# Minibinder variants against a DUF4259 domain-containing protein

The target is a DUF4259 domain-containing protein from Streptomycetaceae.

Target sequence, possibly one domain of the protein: MGTWDTGPFDNDSAADFAGDLDDAKPEDREALIRGVLTRTVDATGWLTEGEEAVAAAALIAAQCPGGEPIDTPYGPEEPMPAFPDDLRTLADKALAGIISDQAGAASNWVDPEDWKQWRANLNRLRAVLAPPSPSIPLFDVEQ

Starting minibinder sequence: SPDAERVARDIAILKEIGRATARTLLEGEDPGEVEAAWQETFATFLREVAKAPRPPTYQKLYSILMYLVRRGARRVRRENA

Predicted complex (target, then binder):
């Protein structure tokens, strides 16, 4: 079991999930993404799929305005479908649970600087998935 | 530098471990395909190490290489299924 950096695919669990997405039929990939997020949101104890859920959220965020592309050899090699908008909300809820679960993925960090970077990475994903103001004015639209 | 020399020594050890692991995971596959998959894996590994902002520990090098070996083997078996 290994973790080598703070990015969403920089660990064995997330990278294996990317492999699962590659192995799946193209039409099943959305369901795999939805499944891991749903199980994470619905979990009633510590999270056993937190790292996979972060990876799923990163894939959804990459399709959002302001989202960073997944540019890593540890990510999926096959294309992802266009994700429906409800997955943005589901991913944000999953990330909120992961950030607040002190016994789960947050507890794996020995180096405090890595922990800070990891938390910052997750908060950046949340900002892309659920921005504070939808349709941030490009032309100073009145609210 | 001492860190660069240490990383180079670690990579030399891991190259032999990684190659052996790839051959074990792909036992029964075409030897030419196994060697090509290993060479692609090791090239990817070296590119990733070169991107590291700090000299990686042995544990990080091991984790990266073993993941890439498993992923390459998975790709070969998927394509041959």

All structures here are computer models, and every effect on binding is predicted from them rather than measured.

Mutant 1. R78H changes an arginine in the binder's third helix that lies against target D22 and D23 and forms a salt bridge with D23. The modelled interaction gets weaker, so the starting design remains the current lead. The mutant cannot be placed reliably on the target. Histidine is shorter than arginine and mostly uncharged at neutral pH, so it probably pairs poorly with these acidic residues.

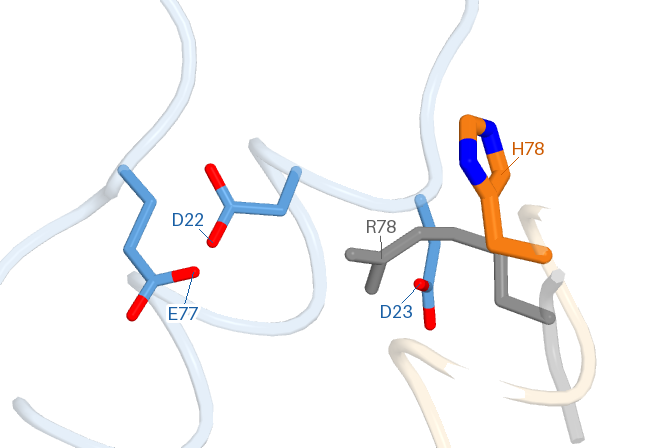
Binder substitution R78H is shown near target D22, D23 and E77, with the old side chain gray, the new one orange and the target's residues blue. In every panel, a dashed line is a polar contact in that particular model; some don't hold up in repeat predictions, and the text doesn't count them.

Mutant 2. R71K replaces a third-helix arginine that makes a salt bridge with target D22 and hydrogen bonds to the target backbone at Y74 and G75. The predicted interaction strengthens, and this mutant becomes the current lead. The lysine bonds to the backbone of target P73 and G75, and rests against E77 in a salt bridge. Its compact charged tip may fit this loop better than arginine's broad guanidinium group.

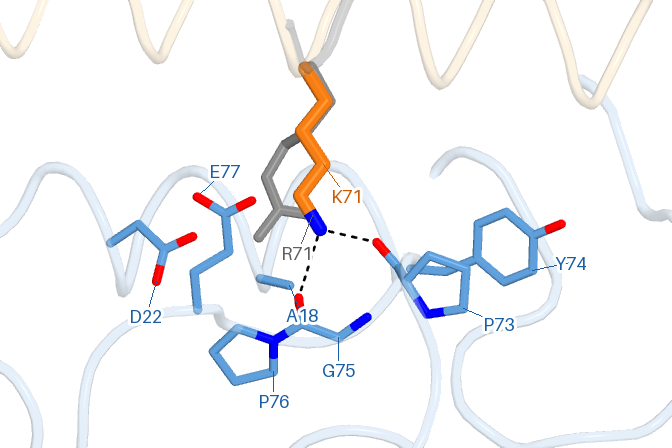
Binder substitution R71K is shown with target A18, D22 and the loop from P73 to E77.

Mutant 3. R78K alters an arginine that, in the current lead, touches target D22 and D23 and forms salt bridges with D23 and E77. The result is a weaker modelled interaction, and R78 stays. No dependable model of the complex emerges. Since lysine keeps the positive charge, the position seems also to need arginine's reach or its ability to engage neighboring carboxylates together.

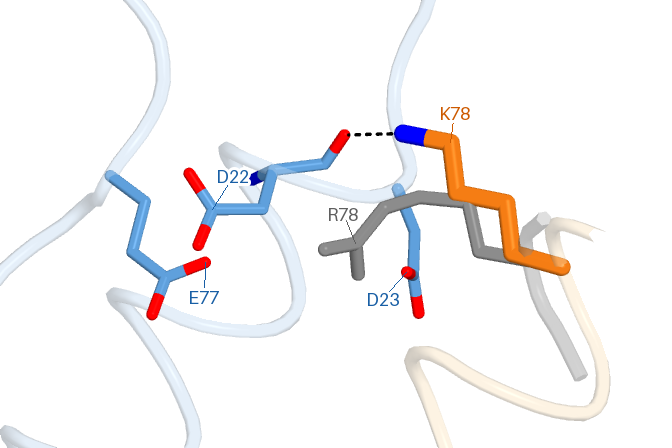
Binder substitution R78K is shown beside target D22, D23 and E77.

Mutant 4. R74H, one turn earlier in the same helix, removes an arginine that lies over target G19 and pairs with D20 and D23. Predicted binding weakens, and the substitution is dropped. The mutant's position on the target is uncertain, but a short, largely neutral ring is unlikely to maintain those salt bridges.

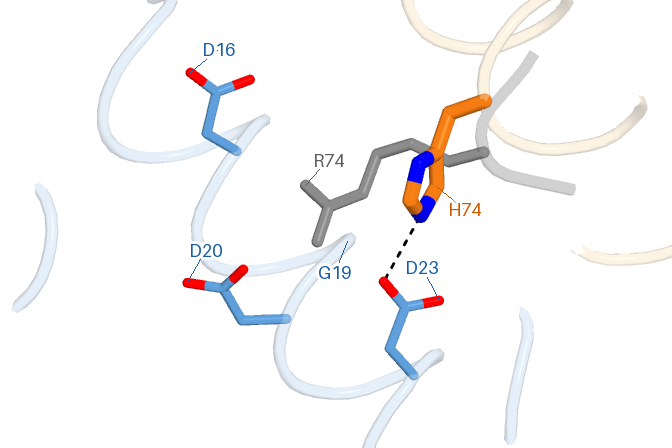
Binder substitution R74H is shown with target D16, G19, D20 and D23.

Mutant 5. E48V falls in the binder's second helix, where the glutamate contacts target P73 and Y74 and hydrogen bonds to the latter. The modelled interaction is essentially unchanged, and the current lead keeps E48. Valine only grazes those two target residues, while binder S63 gains a hydrogen bond to target W4. Either the glutamate's contacts contribute little or the new bond offsets their loss.

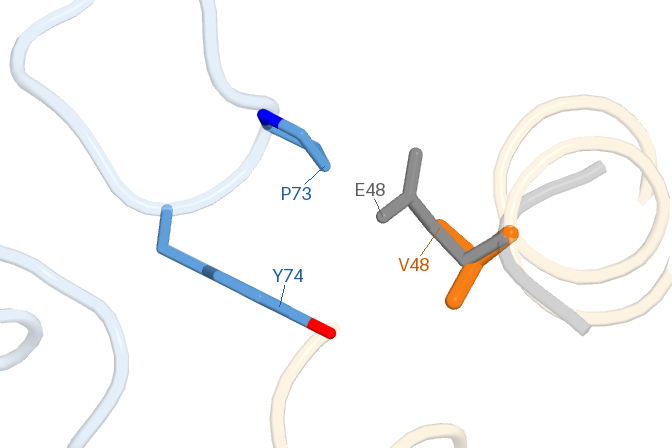
Binder substitution E48V is shown next to target P73 and Y74.

Mutant 6. E48F puts an aromatic ring in place of the same glutamate, which leans on target P73 and Y74. The computed interaction gets weaker, so E48 is again retained. The model offers no trustworthy arrangement of the two proteins. Because valine is tolerated, phenylalanine's bulk is a likelier cause than the loss of charge.

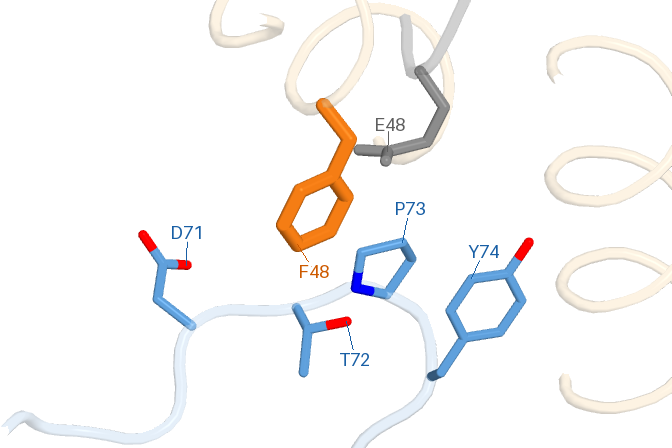
Binder substitution E48F is shown with target D71, T72, P73 and Y74.

Mutant 7. R78H is now made in the design carrying K71, where binder R78 touches target D22 and pairs with both D23 and E77. The modelled interaction becomes much weaker, and the current lead stands. The mutant's contacts cannot be assigned with confidence. The penalty may exceed that in mutant 1 because the arginine now has the E77 salt bridge to lose as well.

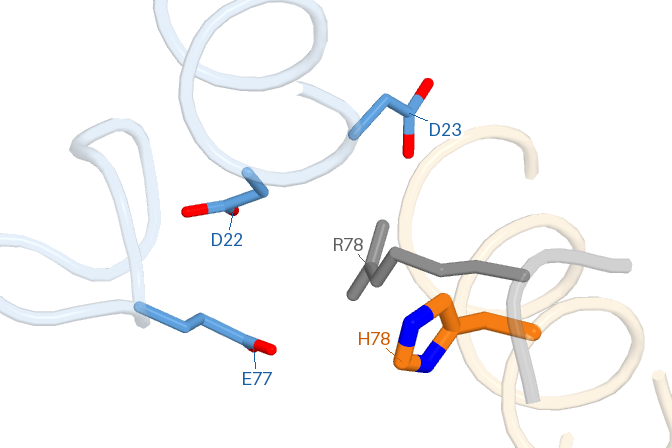
Binder substitution R78H is shown alongside target D22, D23 and E77.

Mutant 8. T44I+S63L replaces two small polar binder residues: T44 in the second helix, which touches target P73, and S63 in the third, which touches target W4. Together they make the predicted interaction much stronger, and both enter the current lead. I44 still meets target P73, while L63 contacts target G2 as well as W4. Fuller nonpolar contact with the proline and tryptophan rings is a plausible reason, though this mutant cannot divide the credit between the substitutions.

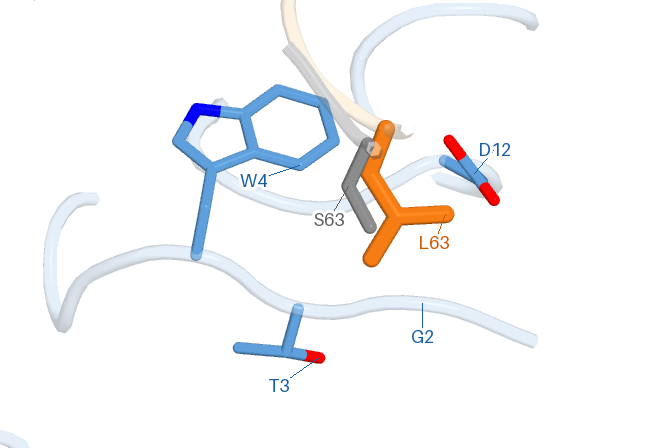
Binder substitution S63L is shown with target G2, T3, W4 and D12.

Mutant 9. I64M changes a third-helix isoleucine that sits against target W4 and Y74. The modelled interaction gains strength, and M64 is carried forward. Methionine keeps the W4 contact, and its backbone hydrogen bonds to target Y74. Nearby, binder Y67 reaches target D12, binder L68 reaches target P73, and binder K71 pairs with target D22 while losing its bond to the P73 backbone. Binder E48 lets go of target Y74. The flexible, unbranched side chain may allow the helix to settle more favorably against the target.

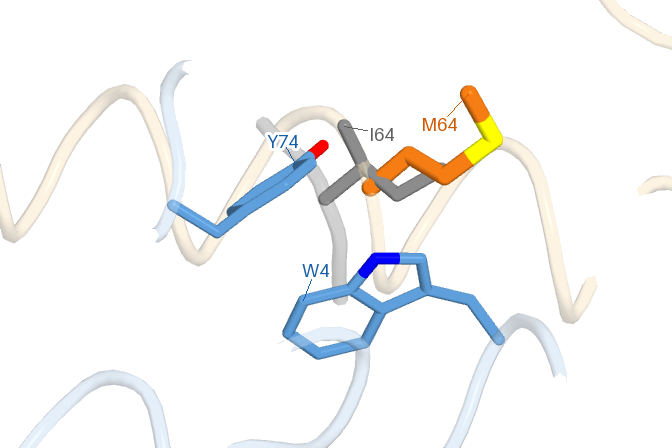
Binder substitution I64M is shown beside target W4 and Y74.

Mutant 10. L68F enlarges a third-helix leucine that rests on target P73 and Y74. Predicted binding is far weaker, so L68 stays. No reliable bound structure is obtained, but a rigid phenyl ring may be too large for the space beside this target loop.

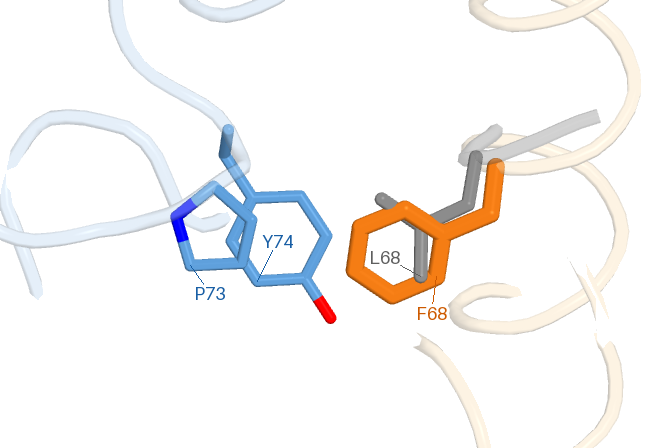
Binder substitution L68F is shown near target P73 and Y74.

Mutant 11. M64F+R70K alters the methionine that touches target W4 and bonds through its backbone to Y74, along with a third-helix arginine paired with target D16. The modelled interaction weakens sharply, and neither substitution is kept. The complex is too uncertain for its contacts to be read. Crowding by phenylalanine, the shorter reach of lysine or both could be responsible.

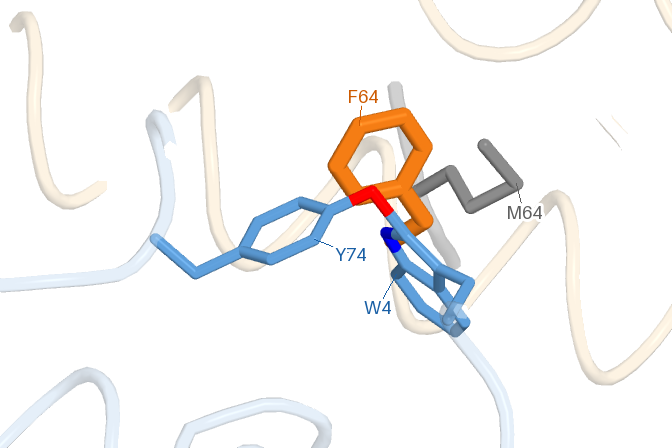
Binder substitution M64F is shown with target W4 and Y74.

Mutant 12. I44V+L63S shrinks the isoleucine on target P73 and the leucine on target G2 and W4. A much weaker computed interaction follows, and the current lead is unchanged. V44 still touches P73, but S63 contacts only W4. Binder M64 loses its backbone bond to target Y74, binder Y67 leaves target D12, and binder K71 trades its salt bridge with target D22 for a bond to the P73 backbone. These shifts suggest that bulk at one or both substituted positions helps seat the third helix.

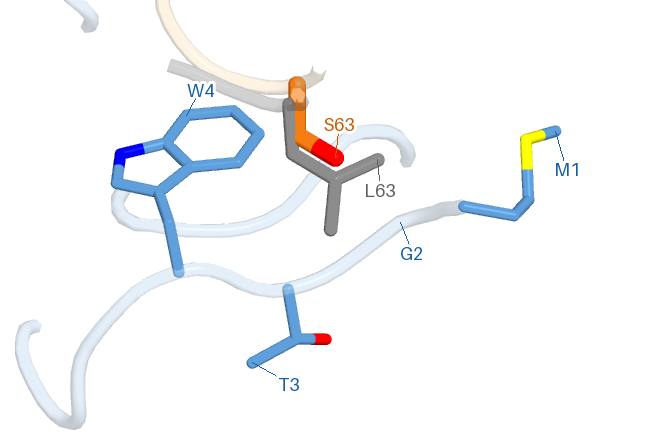
Binder substitution L63S is shown with target M1, G2, T3 and W4.

Mutant 13. M64L introduces a branched side chain where methionine contacts target W4 and makes a backbone hydrogen bond to Y74. The modelled interaction gets much weaker, and M64 remains. Leucine touches both target rings but lacks that bond. Binder K60 and L63 lose contact with target W4, as does binder Y67 with target D12. Renewed bonds from binder E48 to target Y74 and from binder K71 to the target P73 backbone apparently do not compensate. With isoleucine also trailing methionine, branching seems to suit this site poorly.

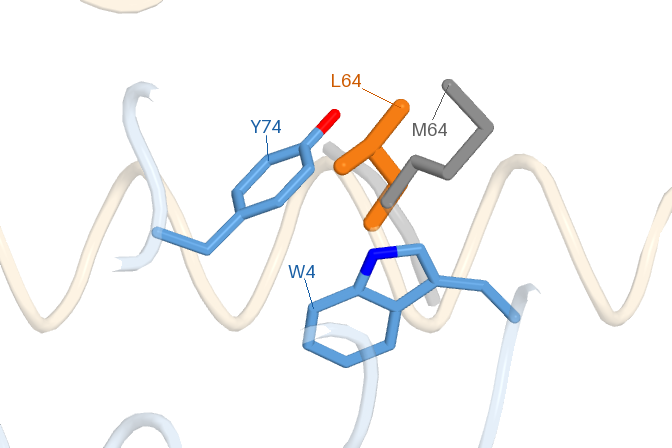
Binder substitution M64L is shown next to target W4 and Y74.

Mutant 14. Y67A removes the ring of a third-helix tyrosine that contacts target W4, D12 and Y74. The predicted interaction becomes much stronger, making this mutant the current lead. Alanine still touches W4 and Y74, and binder R70 gains a salt bridge with target D12. The tyrosine may have crowded the interface and kept that pair apart, which illustrates how a residue can make many contacts and still be in the way.

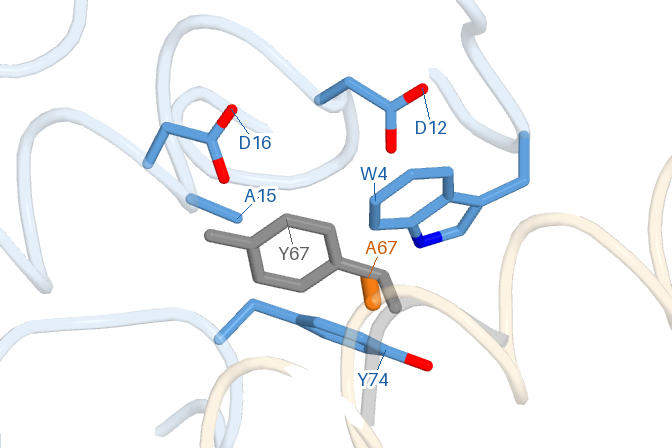
Binder substitution Y67A is shown with target W4, D12, A15, D16 and Y74.

Mutant 15. G32A+I44T changes two second-helix residues, a glycine with no consistent target contact and the isoleucine on target P73. The modelled interaction holds about level, and the current lead keeps G32 and I44. A32 likewise makes no lasting contact, and T44 still touches P73. Unless the alanine masks a loss, position 44 is tolerant. That points to binder position 63 as the main influence in mutants 8 and 12, although it is never changed alone.

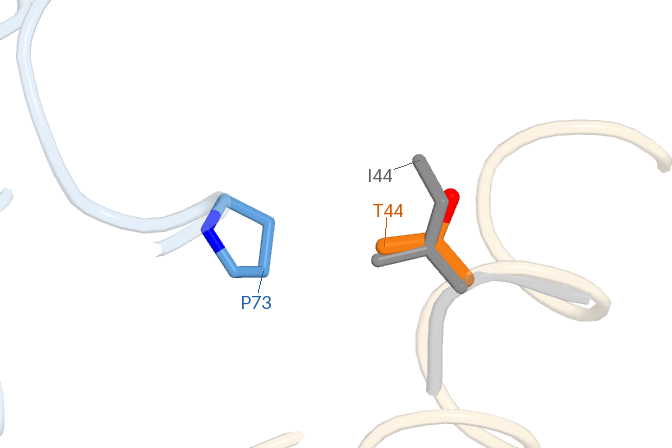
Binder substitution I44T is shown beside target P73.

Mutant 16. L68Y exchanges the leucine lying against target P73 and Y74 for tyrosine. The computed interaction is weaker, and the substitution is set aside. Tyrosine touches the same two residues, so the contacts do not explain the loss. Taken with L68F, the result suggests that an aromatic ring fits here less well than leucine.

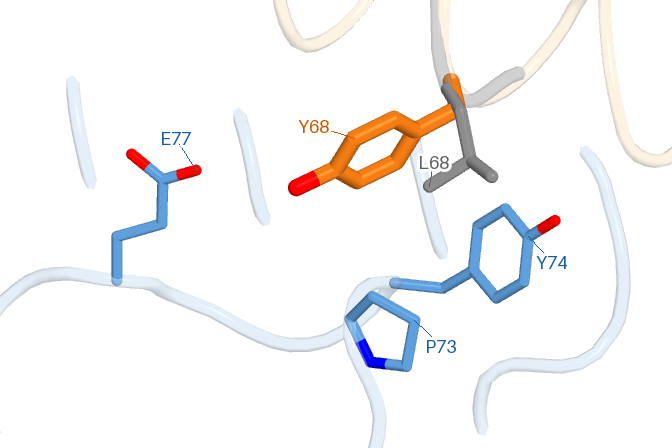
Binder substitution L68Y is shown with target P73, Y74 and E77.

The best design overall is mutant 14, which carries T44I+S63L+I64M+Y67A+R71K. Its interface is modelled with confidence, and its predicted interaction is much stronger than that of the starting design.

Final sequence: SPDAERVARDIAILKEIGRATARTLLEGEDPGEVEAAWQETFAIFLREVAKAPRPPTYQKLYLMLMALVRKGARRVRRENA

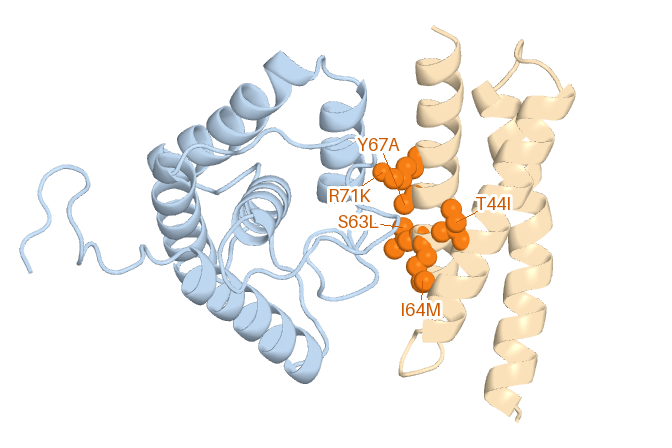
The whole final complex is shown with the target pale blue, the binder pale orange and the side chains that differ from the start as orange spheres.

Against this target, the predictions favor a binder helix that combines a closely fitted nonpolar patch with a run of positive charges. The patch meets target W4, P73 and Y74, and does best with methionine at binder position 64, alanine at 67, leucine at 68 and probably leucine at 63. Shape appears to count for more than size: leucine or isoleucine at 64, tyrosine at 67 and aromatic rings at 68 all give weaker modelled binding. On the second helix, position 44 seems to accept threonine or isoleucine, and 48 accepts glutamate or valine but disfavors phenylalanine.

For the target's acidic surface, the predictions favor lysine at binder position 71, between target D22 and the loop around G75, and arginine at 74 and 78, which between them pair with target D20, D23 and E77. Histidine at either arginine site and lysine at 78 are best avoided. The final model also pairs binder R70 with target D12 and D16, binder R75 with target E77 and binder R54 with target D114, and places binder K60 on target W4. None of these four is varied alone, but the models support keeping them, with a small side chain at 67 that appears to leave R70 room to reach its partners.